# A nanobody against SpoVG

The surface this nanobody covers on SpoVG, a putative septation protein from Thermoanaerobacter sp., spans several strands, their neighbouring loops and part of a helix. It mixes aromatic and aliphatic side chains with charged and polar ones.

Target sequence: MEITDVRVRKLNEEGKMKAVVSVTFDNEFVVHDIKVIEGQNGLFIAMPSRKTPEGEFKDIAHPINSDTRNKLQSAILKEYEKAKEQEAAHKE

Starting nanobody: QVQLVESGGGLVQPGRSLRLSCAASGYTGGFAYEAWYRQAPGKQRELVASINYDDSTYYADSVKGRFTISRDNGKNTVYLQMNSLKPEDTAVYYCNVNGYDYWGQGTQVTVSS

The two are predicted to dock like this:
């Protein structure tokens, strides 16, 4: 399974949710609404989730092993930093 | 692949307090959603408290005002402060992250006079 596209759909300068991204796998499958979150130890990703009527949040799609999680997070954070730098350059 | 280790349970008298801790490993970075559940003998596991990445919280009606969920994302640790404990709070307490179907051993809390 290869990551074939990462698109930053939205950038937020304020708050802990810094970006919303979409990721395409093998040019065949896309996951929307992946979030870049600023935690106390740096940035991490949150997968799209559903809120149950009982108030629980559950990821509806997520990696199931460390290698896939790290690959996905690294690809997204790389694209996020690129998008952030490009926006900063245009706002000067 | 997430590993969860709960601690801090014990036997206490009604009206006393306990602080539960949950250490999460096998996942780098933070979690978007962290929660505490409990399960009493012969009952289903129920949501007790949760906290989102934006610090919004939820509490079951039975614990609202007595329990407080918090986290230290620097240590991948989530806490449950339990005040004014009642016999009805007796259960094994489990933490959970992102709603994954991975559970630790839990920590037993017993409130009895």
């Amino acid at each position: 399974m290869e990551i074939t596209d990462v698109r930053v759909r939205k950038l937020n300068e304020e708050g802990k949710m810094k970006a919303v991204v979409s990721v395409t796998f093998d040019n065949e499958f896309v996951v929307h609404d992946i979030k870049v979150i600023e935690g106390q130890n740096g940035l991490f990703i949150a997968m799209p989730s559903r809120k149950t009527p009982e108030g629980e949040f559950k990821d509806i799609a997520h990696p199931i092993n460390s290698d896939t999680r790290n690959k996905l997070q690294s690809a997204i954070l790389k694209e996020y930093e690129k998008a952030k730098e490009q926006e900063a350059a245009h706002k000067e | 692949q997430v590993q969860l280790v709960e601690s801090g349970g014990g036997l206490v008298q009604p009206g006393r307090s306990l602080r539960l801790s949950c250490a999460a490993s096998g996942y780098t970075g933070g979690f978007a959603y962290e929660a505490w559940y409990r399960q009493a003998p012969g009952k289903q596991r129920e949501l007790v408290a949760s906290i989102n990445y934006d610090d919004s919280t939820y509490y079951a009606d039975s614990v609202k005002g007595r329990f407080t969920i918090s986290r230290d994302n620097g240590k991948n640790t989530v806490y449950l402060q339990m005040n004014s404990l009642k016999p009805e709070d007796t259960a094994v307490y489990y933490c959970n992250v992102n709603g994954y179907d991975y559970w630790g051993q839990g920590t037993q809390v017993t409130v009895s006079s």

All structures and binding effects described here are computed, not measured. Residues are numbered sequentially along each chain, without an antibody numbering scheme. Every edit is to the binder, and each mutant is built from and compared with the reference, meaning the best design so far.

## Mutant 1

Ala32Met replaces a residue that grazes target Phe44 and Ala46. Tyr33Lys removes a ring lying against target Glu56 and Phe57, and Asn98Lys alters a backbone partner of target Asp59. Does this mutant retain less affinity than the starting design?

Yes, it is predicted to retain far less. No reliable pose emerges, and the loss cannot be assigned to any one edit.

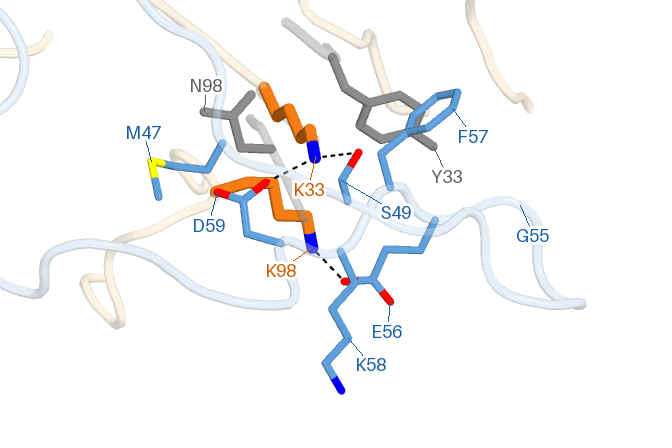
Tyr33Lys and Asn98Lys near target Glu56, Phe57 and Asp59, with old side chains gray, new ones orange and target residues blue. The close-ups each come from a single predicted structure, whose polar contacts are dashed; a bond that most other predictions lack is treated as absent in the text.

## Mutant 2

Gly30Ile and Tyr58His change residues that brush target Phe44 and Glu54, respectively, while Asp55Glu lengthens the salt-bridge partner of target Lys16. Would the binder hold on more firmly?

No, far less firmly, by prediction. The charge at position 55 is preserved, but without a dependable model of the complex the cause stays open.

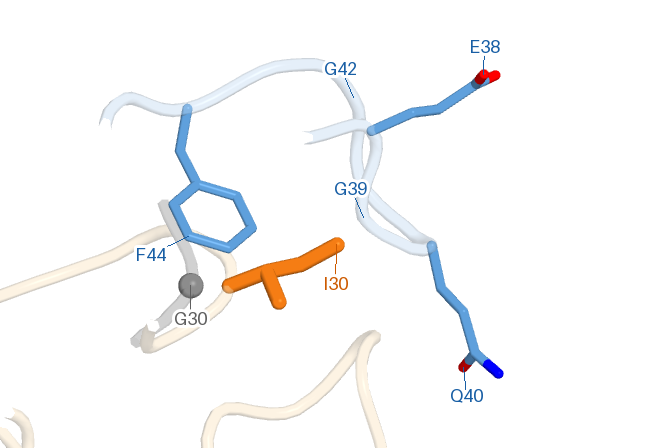
Gly30Ile laid onto the reference pose, near target Gln40 and Phe44.

## Mutant 3

Gly30Met adds a side chain near target Phe44, Asn52Trp enlarges a residue resting on target Phe57, and Asp55Tyr removes the charge paired with target Lys16. What is the consequence for target engagement?

Much weaker engagement is predicted, with no clear binding arrangement. Added bulk and the missing salt bridge are both plausible causes.

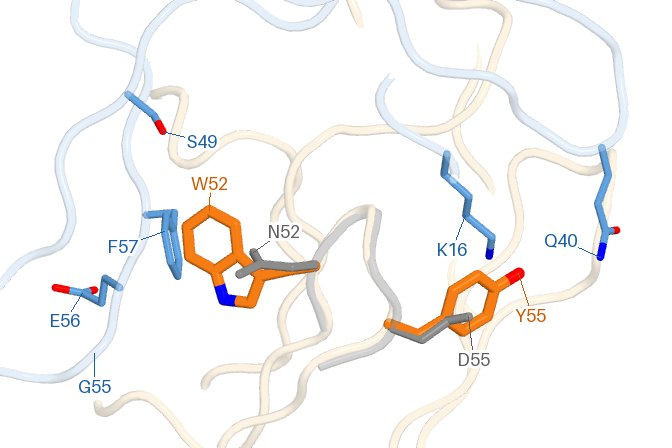
Asn52Trp and Asp55Tyr laid onto the reference pose, near target Phe57 and Lys16.

## Mutant 4

Phe31Tyr changes a ring that skims target Phe44, Asn52His a residue against target Phe57, and Asp101Gly one with no steady partner. Does this mutant retain less affinity than the reference?

No, its computed affinity is about the same, and the edits are not kept. Tyr31 meets target Arg69, and His52 rests on target Phe57. Binder Tyr27 gains target Gln73, but Thr28 loses target Asn70, and Tyr100 trades target Asp59 and His62 for Lys58. Gains and losses may cancel.

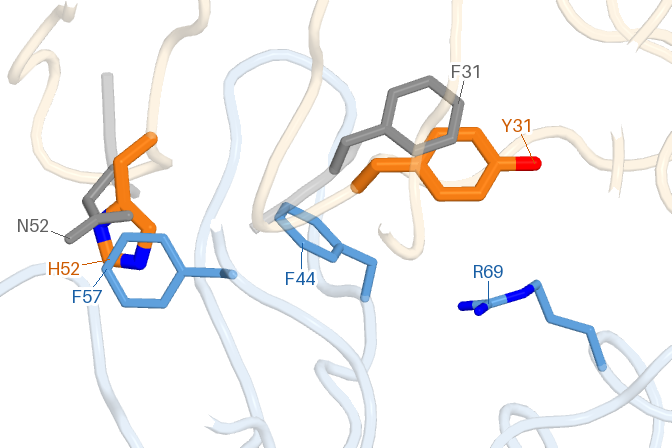
Phe31Tyr and Asn52His with target Phe44, Phe57 and Arg69.

## Mutant 5

Tyr33Met replaces the ring on target Glu56 and Phe57, Ser50Gln extends a residue just reaching target Gly55, and Asn98Lys changes a partner of target Asp59. Would these edits give a firmer hold?

No, the modelled hold is weaker, and the pose is uncertain. Methionine cannot reproduce the tyrosine's hydrogen bond to the target Phe57 backbone, though any of the edits could contribute.

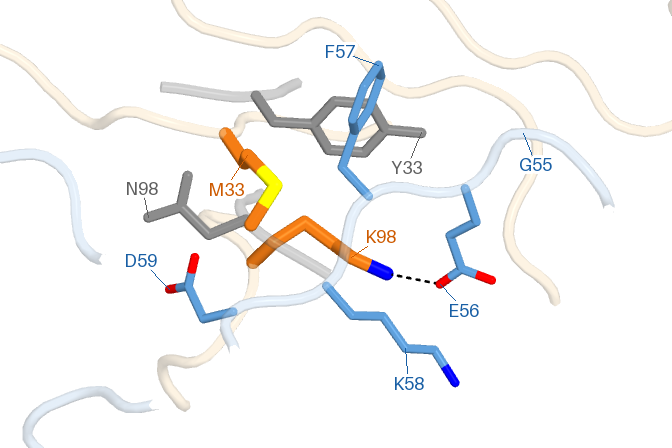
Tyr33Met and Asn98Lys beside target Glu56, Phe57 and Asp59.

## Mutant 6

Tyr53Ile replaces the CDR2 ring covering target Met17 and Ile37. Gly30Ala and Tyr58His alter light contacts with target Phe44 and Glu54. What happens to engagement?

It is expected to be far weaker, and the binder cannot be placed with confidence. Isoleucine may cover the hydrophobic patch less well than a broad ring, but that edit is not tested alone.

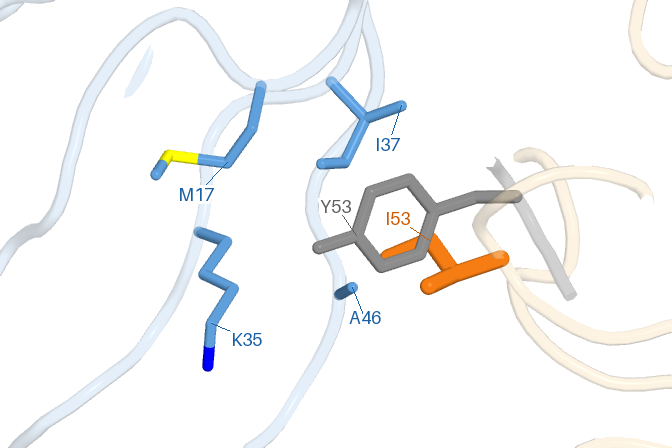
Tyr53Ile with target Met17, Lys35, Ile37 and Ala46.

## Mutant 7

In CDR1, Tyr27Asp removes a ring from target Arg69, Gly30Trp adds one near target Phe44, and Tyr33Met removes one from target Glu56 and Phe57. Is less affinity retained?

Yes, far less is predicted, with no trustworthy pose. Aspartate could in principle pair with arginine, but any such attraction appears insufficient in this combination.

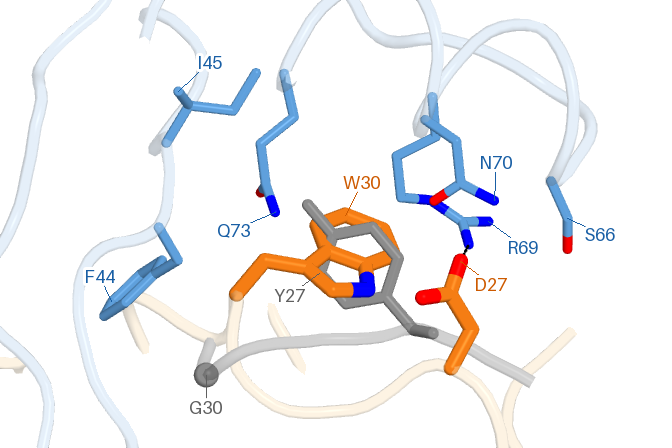
Gly30Trp and Tyr27Asp near target Phe44, Arg69 and Gln73.

## Mutant 8

Tyr102Leu changes a CDR3 residue in marginal contact with target Ile64. Would the binder hold on more firmly?

No, about as firmly as before in the prediction, so the reference stands. Leu102 has no lasting partner, suggesting that the ring contributes little here. Binder Tyr27 gains a hydrogen bond to target Gln73, while Thr28 loses one to target Asn70.

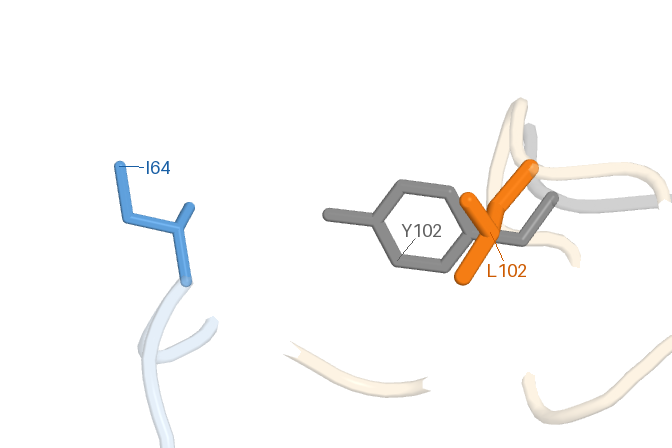
Tyr102Leu beside target Ile64.

## Mutant 9

Asn52His, now alone, changes the CDR2 residue lying against target Phe57. What consequence for engagement would you predict?

Much stronger engagement is computed, and this mutant becomes the reference. His52 touches the same phenylalanine, so no new partner explains the gain. Its flat imidazole ring may suit that aromatic surface better than an amide does. The accompanying edits in mutant 4 apparently mask this benefit.

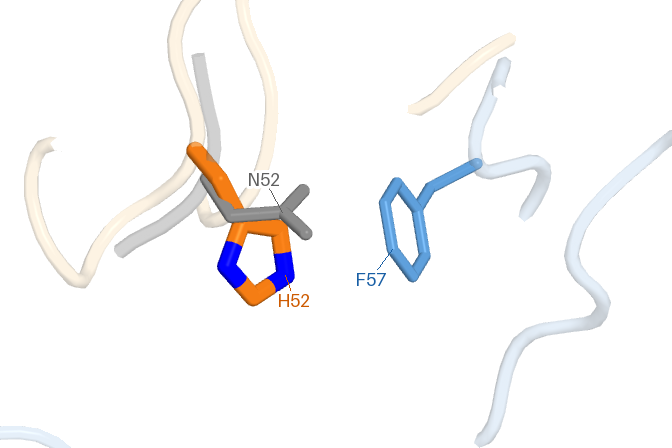
Asn52His beside target Phe57.

## Mutant 10

Asn98Tyr enlarges a CDR3 residue that lies against target Asp59 and shares a backbone-to-backbone hydrogen bond with it. Does this mutant retain less affinity than the new reference?

Yes, its predicted affinity is far lower. Tyr98 leaves Asp59 for target Arg69, and binder Tyr100 also loses its hydrogen bond to Asp59. The bulky ring probably disturbs the fit of CDR3 along the target strand, and new contacts elsewhere do not compensate.

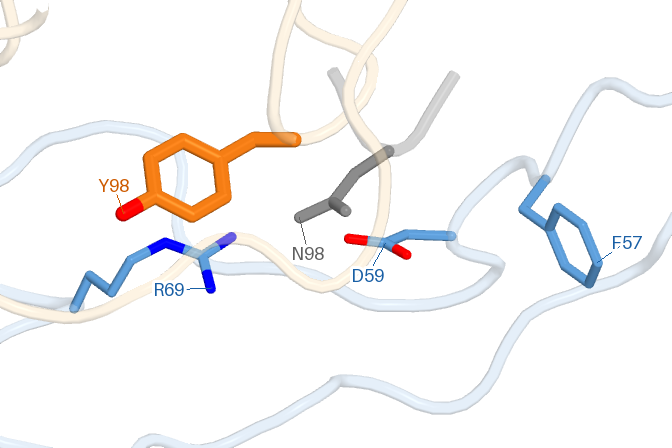
Asn98Tyr with target Phe57, Asp59 and Arg69.

## Mutant 11

Gly30Tyr adds a ring to a CDR1 residue whose backbone, in this reference, hydrogen-bonds to target Arg69. Would the hold be firmer?

No, it is predicted to be less firm. Tyr30 keeps that bond, lies against target Asn41 and Phe44, and hydrogen-bonds to Asn41. These added contacts do not explain the loss; the loop may depend on glycine's backbone freedom.

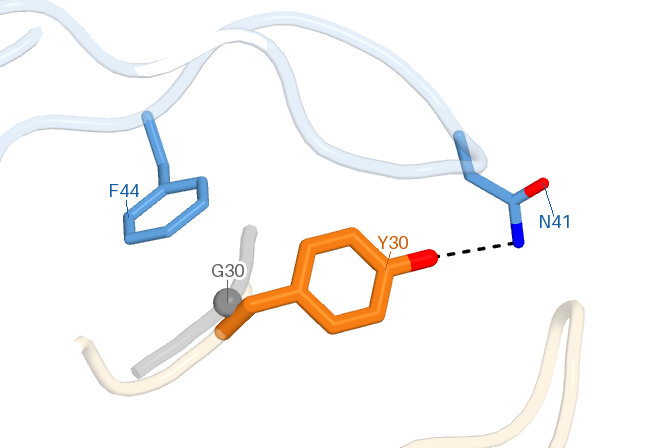
Gly30Tyr with target Asn41 and Phe44.

## Mutant 12

Asp101Gly removes a CDR3 side chain that has no persistent contact with SpoVG. How does engagement respond?

It is computed to be far weaker. Gly101 has no partner either, and a backbone hydrogen bond between binder Gln1 and target Ile64 disappears, which hardly explains so large a drop. Glycine may loosen CDR3, a cost that could also offset His52 in mutant 4.

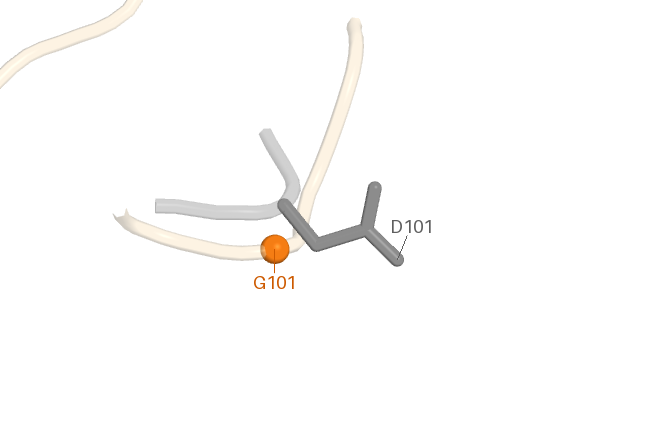
Asp101Gly, with no target residue close enough to be drawn.

## Mutant 13

Asn98Phe puts a ring without a hydroxyl at the position whose backbone pairs with target Asp59. Does the binder retain less affinity?

Yes, far less in the model. Phe98 still touches Asp59, but the backbone hydrogen bond is gone, and binder Tyr100 loses its hold on that aspartate. Both aromatic replacements break the pairing, suggesting that side-chain bulk can spoil a bond made by the backbone.

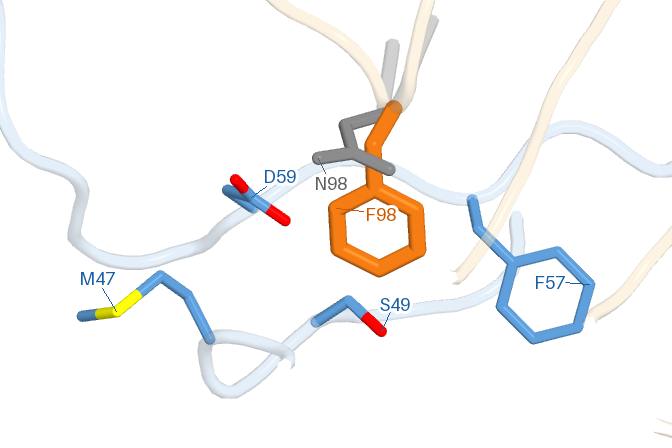
Asn98Phe with target Met47, Ser49, Phe57 and Asp59.

## Mutant 14

Gly30Phe changes a backbone partner of target Arg69, Phe31Pro a residue grazing target Phe44, and Tyr33Arg the ring on target Glu56 and Phe57. Would the binder grip more firmly?

No, the expected grip is far weaker, and no convincing pose is found. Replacing glycine and adding proline beside it may distort CDR1, although losing Tyr33 could matter as much.

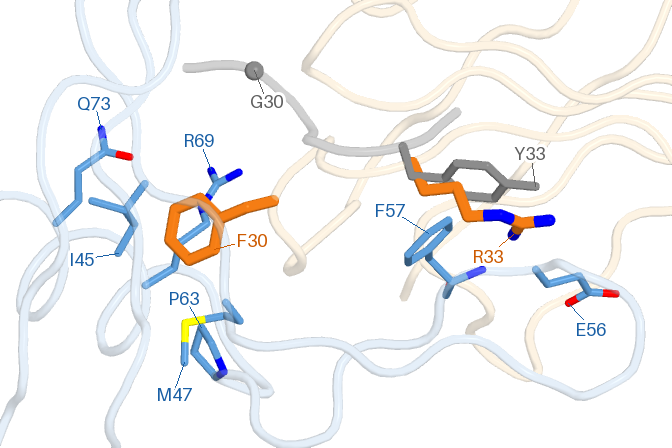
Tyr33Arg and Gly30Phe near target Glu56, Phe57 and Arg69.

## Mutant 15

Gly26Leu changes a residue just touching target Ser66. Tyr27Trp replaces a ring that rests on target Arg69 and hydrogen-bonds to the target Pro63 backbone, while Tyr100Gln replaces one contacting target Asp59 and His62. What follows for engagement?

Stronger engagement is predicted, and these edits join His52 in the reference. The backbones of binder Leu26 and Thr28 hydrogen-bond to target Ser66 and Gln73, respectively. Trp27 stays on Arg69, and Gln100 preserves the tyrosine's contacts, including its hydrogen bond to Asp59. Binder Asn98 loses its packing against Asp59 but keeps the backbone bond. The broad indole may suit arginine's flat, charged group, though no edit can be credited alone.

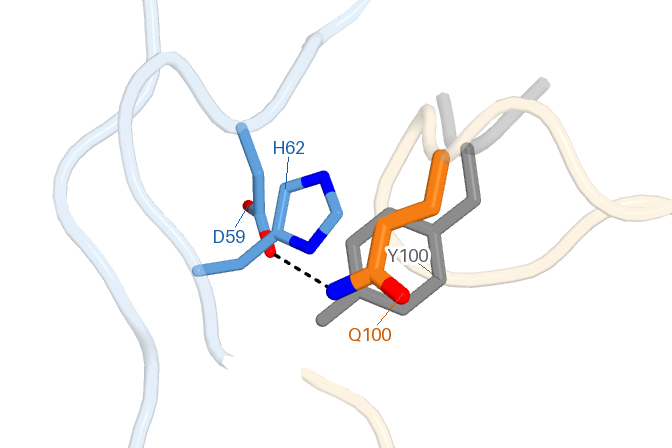
Tyr100Gln with target Asp59 and His62.

## Mutant 16

Tyr33Lys, on its own, puts a positive charge in place of the ring against target Glu56 and Phe57. Does this mutant retain less affinity than the reference?

Yes, it is predicted to retain far less. Lys33 forms a salt bridge with Glu56 and a hydrogen bond to the Phe57 backbone, but the pose shifts. Binder Tyr37 loses its packing on Glu56, Tyr53 leaves target Met17, and Asn98 loses its backbone bond to target Asp59. The ring probably seats the binder in a way that a flexible, charged chain cannot.

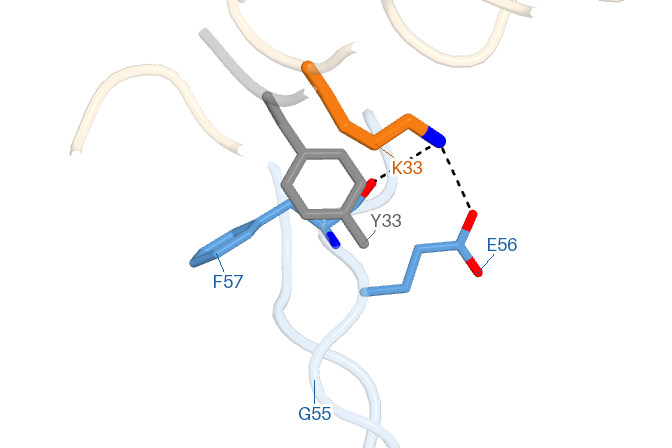
Tyr33Lys with target Gly55, Glu56 and Phe57.

## Mutant 17

Ala32Val enlarges a residue brushing target Phe44 and Ala46, Tyr33Met replaces the ring on target Glu56 and Phe57, and Ser50His changes a residue now without a steady partner. Would the hold tighten?

No, the computed hold is far weaker. Val32 meets target Ala46 and Phe57, Met33 keeps the tyrosine's partners, and His50 reaches target Glu54 through Glu56. However, binder Leu26, Tyr53 and Asp55 lose their links to target Ser66, Met17 and Lys16, respectively. The new local packing may come at the expense of the wider fit.

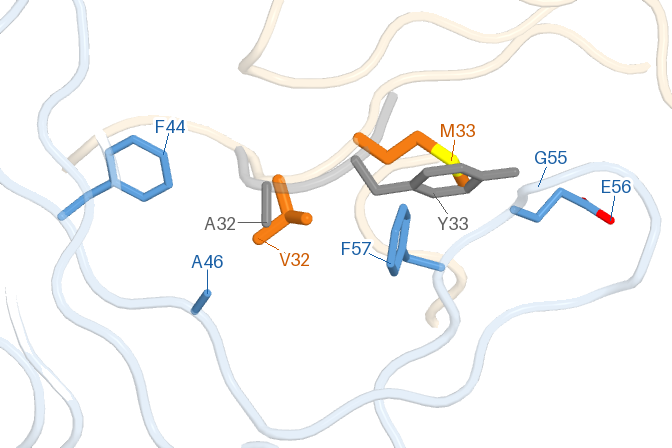
Tyr33Met and Ala32Val with target Phe44, Ala46, Glu56 and Phe57.

## Mutant 18

Trp27Tyr restores the original ring at target Arg69. Tyr33Val and His52Leu make both residues aliphatic where they meet target Phe57, with Tyr33 also touching target Glu56. What is the effect on engagement?

Far weaker engagement is expected, with the pose unresolved. Hydrophobicity alone may be a poor substitute for flat rings around Phe57, although the edits' effects cannot be separated.

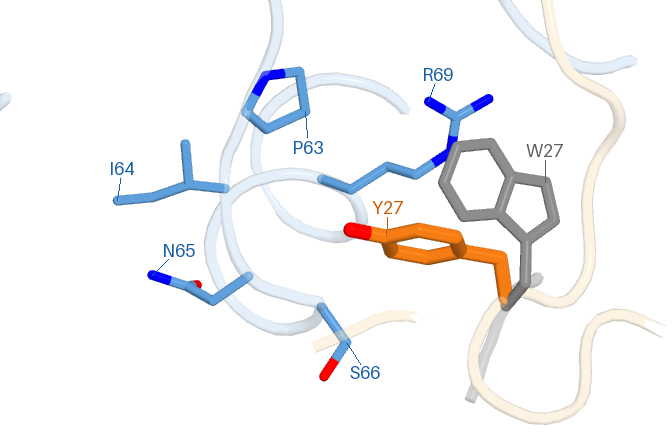
Trp27Tyr near target Pro63, Ser66 and Arg69.

## Mutant 19

Leu26Pro changes a backbone partner of target Ser66, Ala32Trp enlarges a residue skimming target Phe44 and Ala46, and Tyr33Gly deletes the side chain on target Glu56 and Phe57. Is less affinity retained?

Yes, modelled affinity is far lower, and no credible complex emerges. A ring at position 32 apparently cannot stand in for one at 33 in this combination, and proline may also constrain the loop.

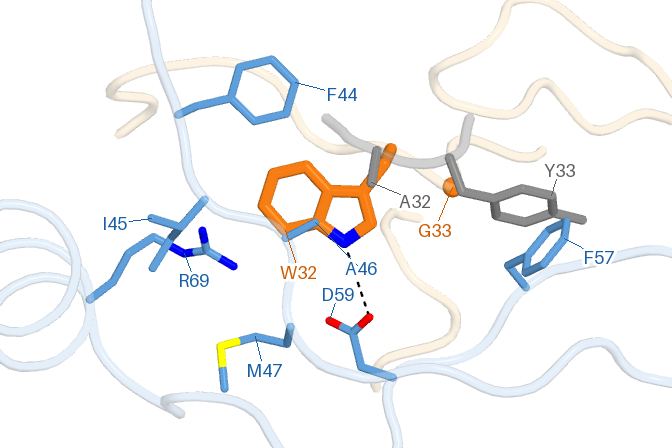
Ala32Trp and Tyr33Gly near target Phe44, Ala46 and Phe57.

## What SpoVG wants from a binder

The best design is mutant 15, carrying Gly26Leu, Tyr27Trp, Asn52His and Tyr100Gln. It is predicted to bind far better than the starting nanobody, and its interface is modelled with confidence.

Final sequence: QVQLVESGGGLVQPGRSLRLSCAASLWTGGFAYEAWYRQAPGKQRELVASIHYDDSTYYADSVKGRFTISRDNGKNTVYLQMNSLKPEDTAVYYCNVNGQDYWGQGTQVTVSS

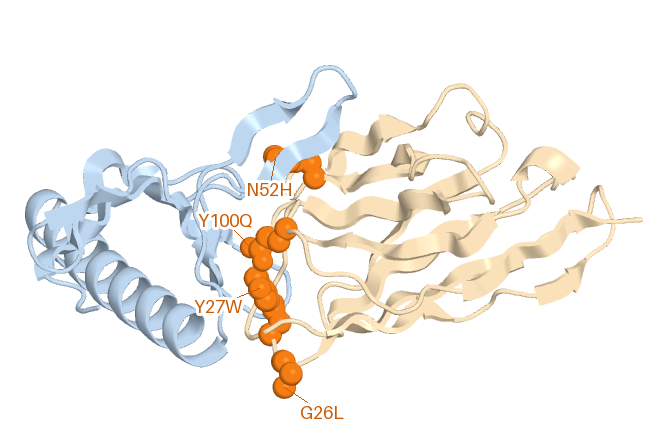
The whole final complex, with the target pale blue, the binder pale orange and side chains that differ from the start as orange spheres.

Around target Glu56 and Phe57, the predictions favor flat rings: histidine at binder position 52, the only edit to bring a gain alone, and tyrosine at 33. Every mutant that replaces Tyr33 fares worse, although only lysine is tested in isolation. Framework Tyr37 and Leu47 add contacts to target Glu56.

Along target Asp59, they favor a compact asparagine at binder position 98, with its backbone hydrogen bond intact, and a hydrogen-bonding side chain such as glutamine or tyrosine at 100. At the target helix, the preferred design sets Trp27 against Arg69 and uses the backbones of Leu26 and Thr28 for hydrogen bonds. It also keeps Tyr53 on target Met17 and Ile37, and the acidic Asp55 opposite target Lys16, though both positions are varied only in combinations.

The predictions argue against bulky rings at binder position 98, added bulk at Gly30 and glycine at 101. They also disfavor winning a new salt bridge or extra packing at the cost of the contacts that already seat the binder.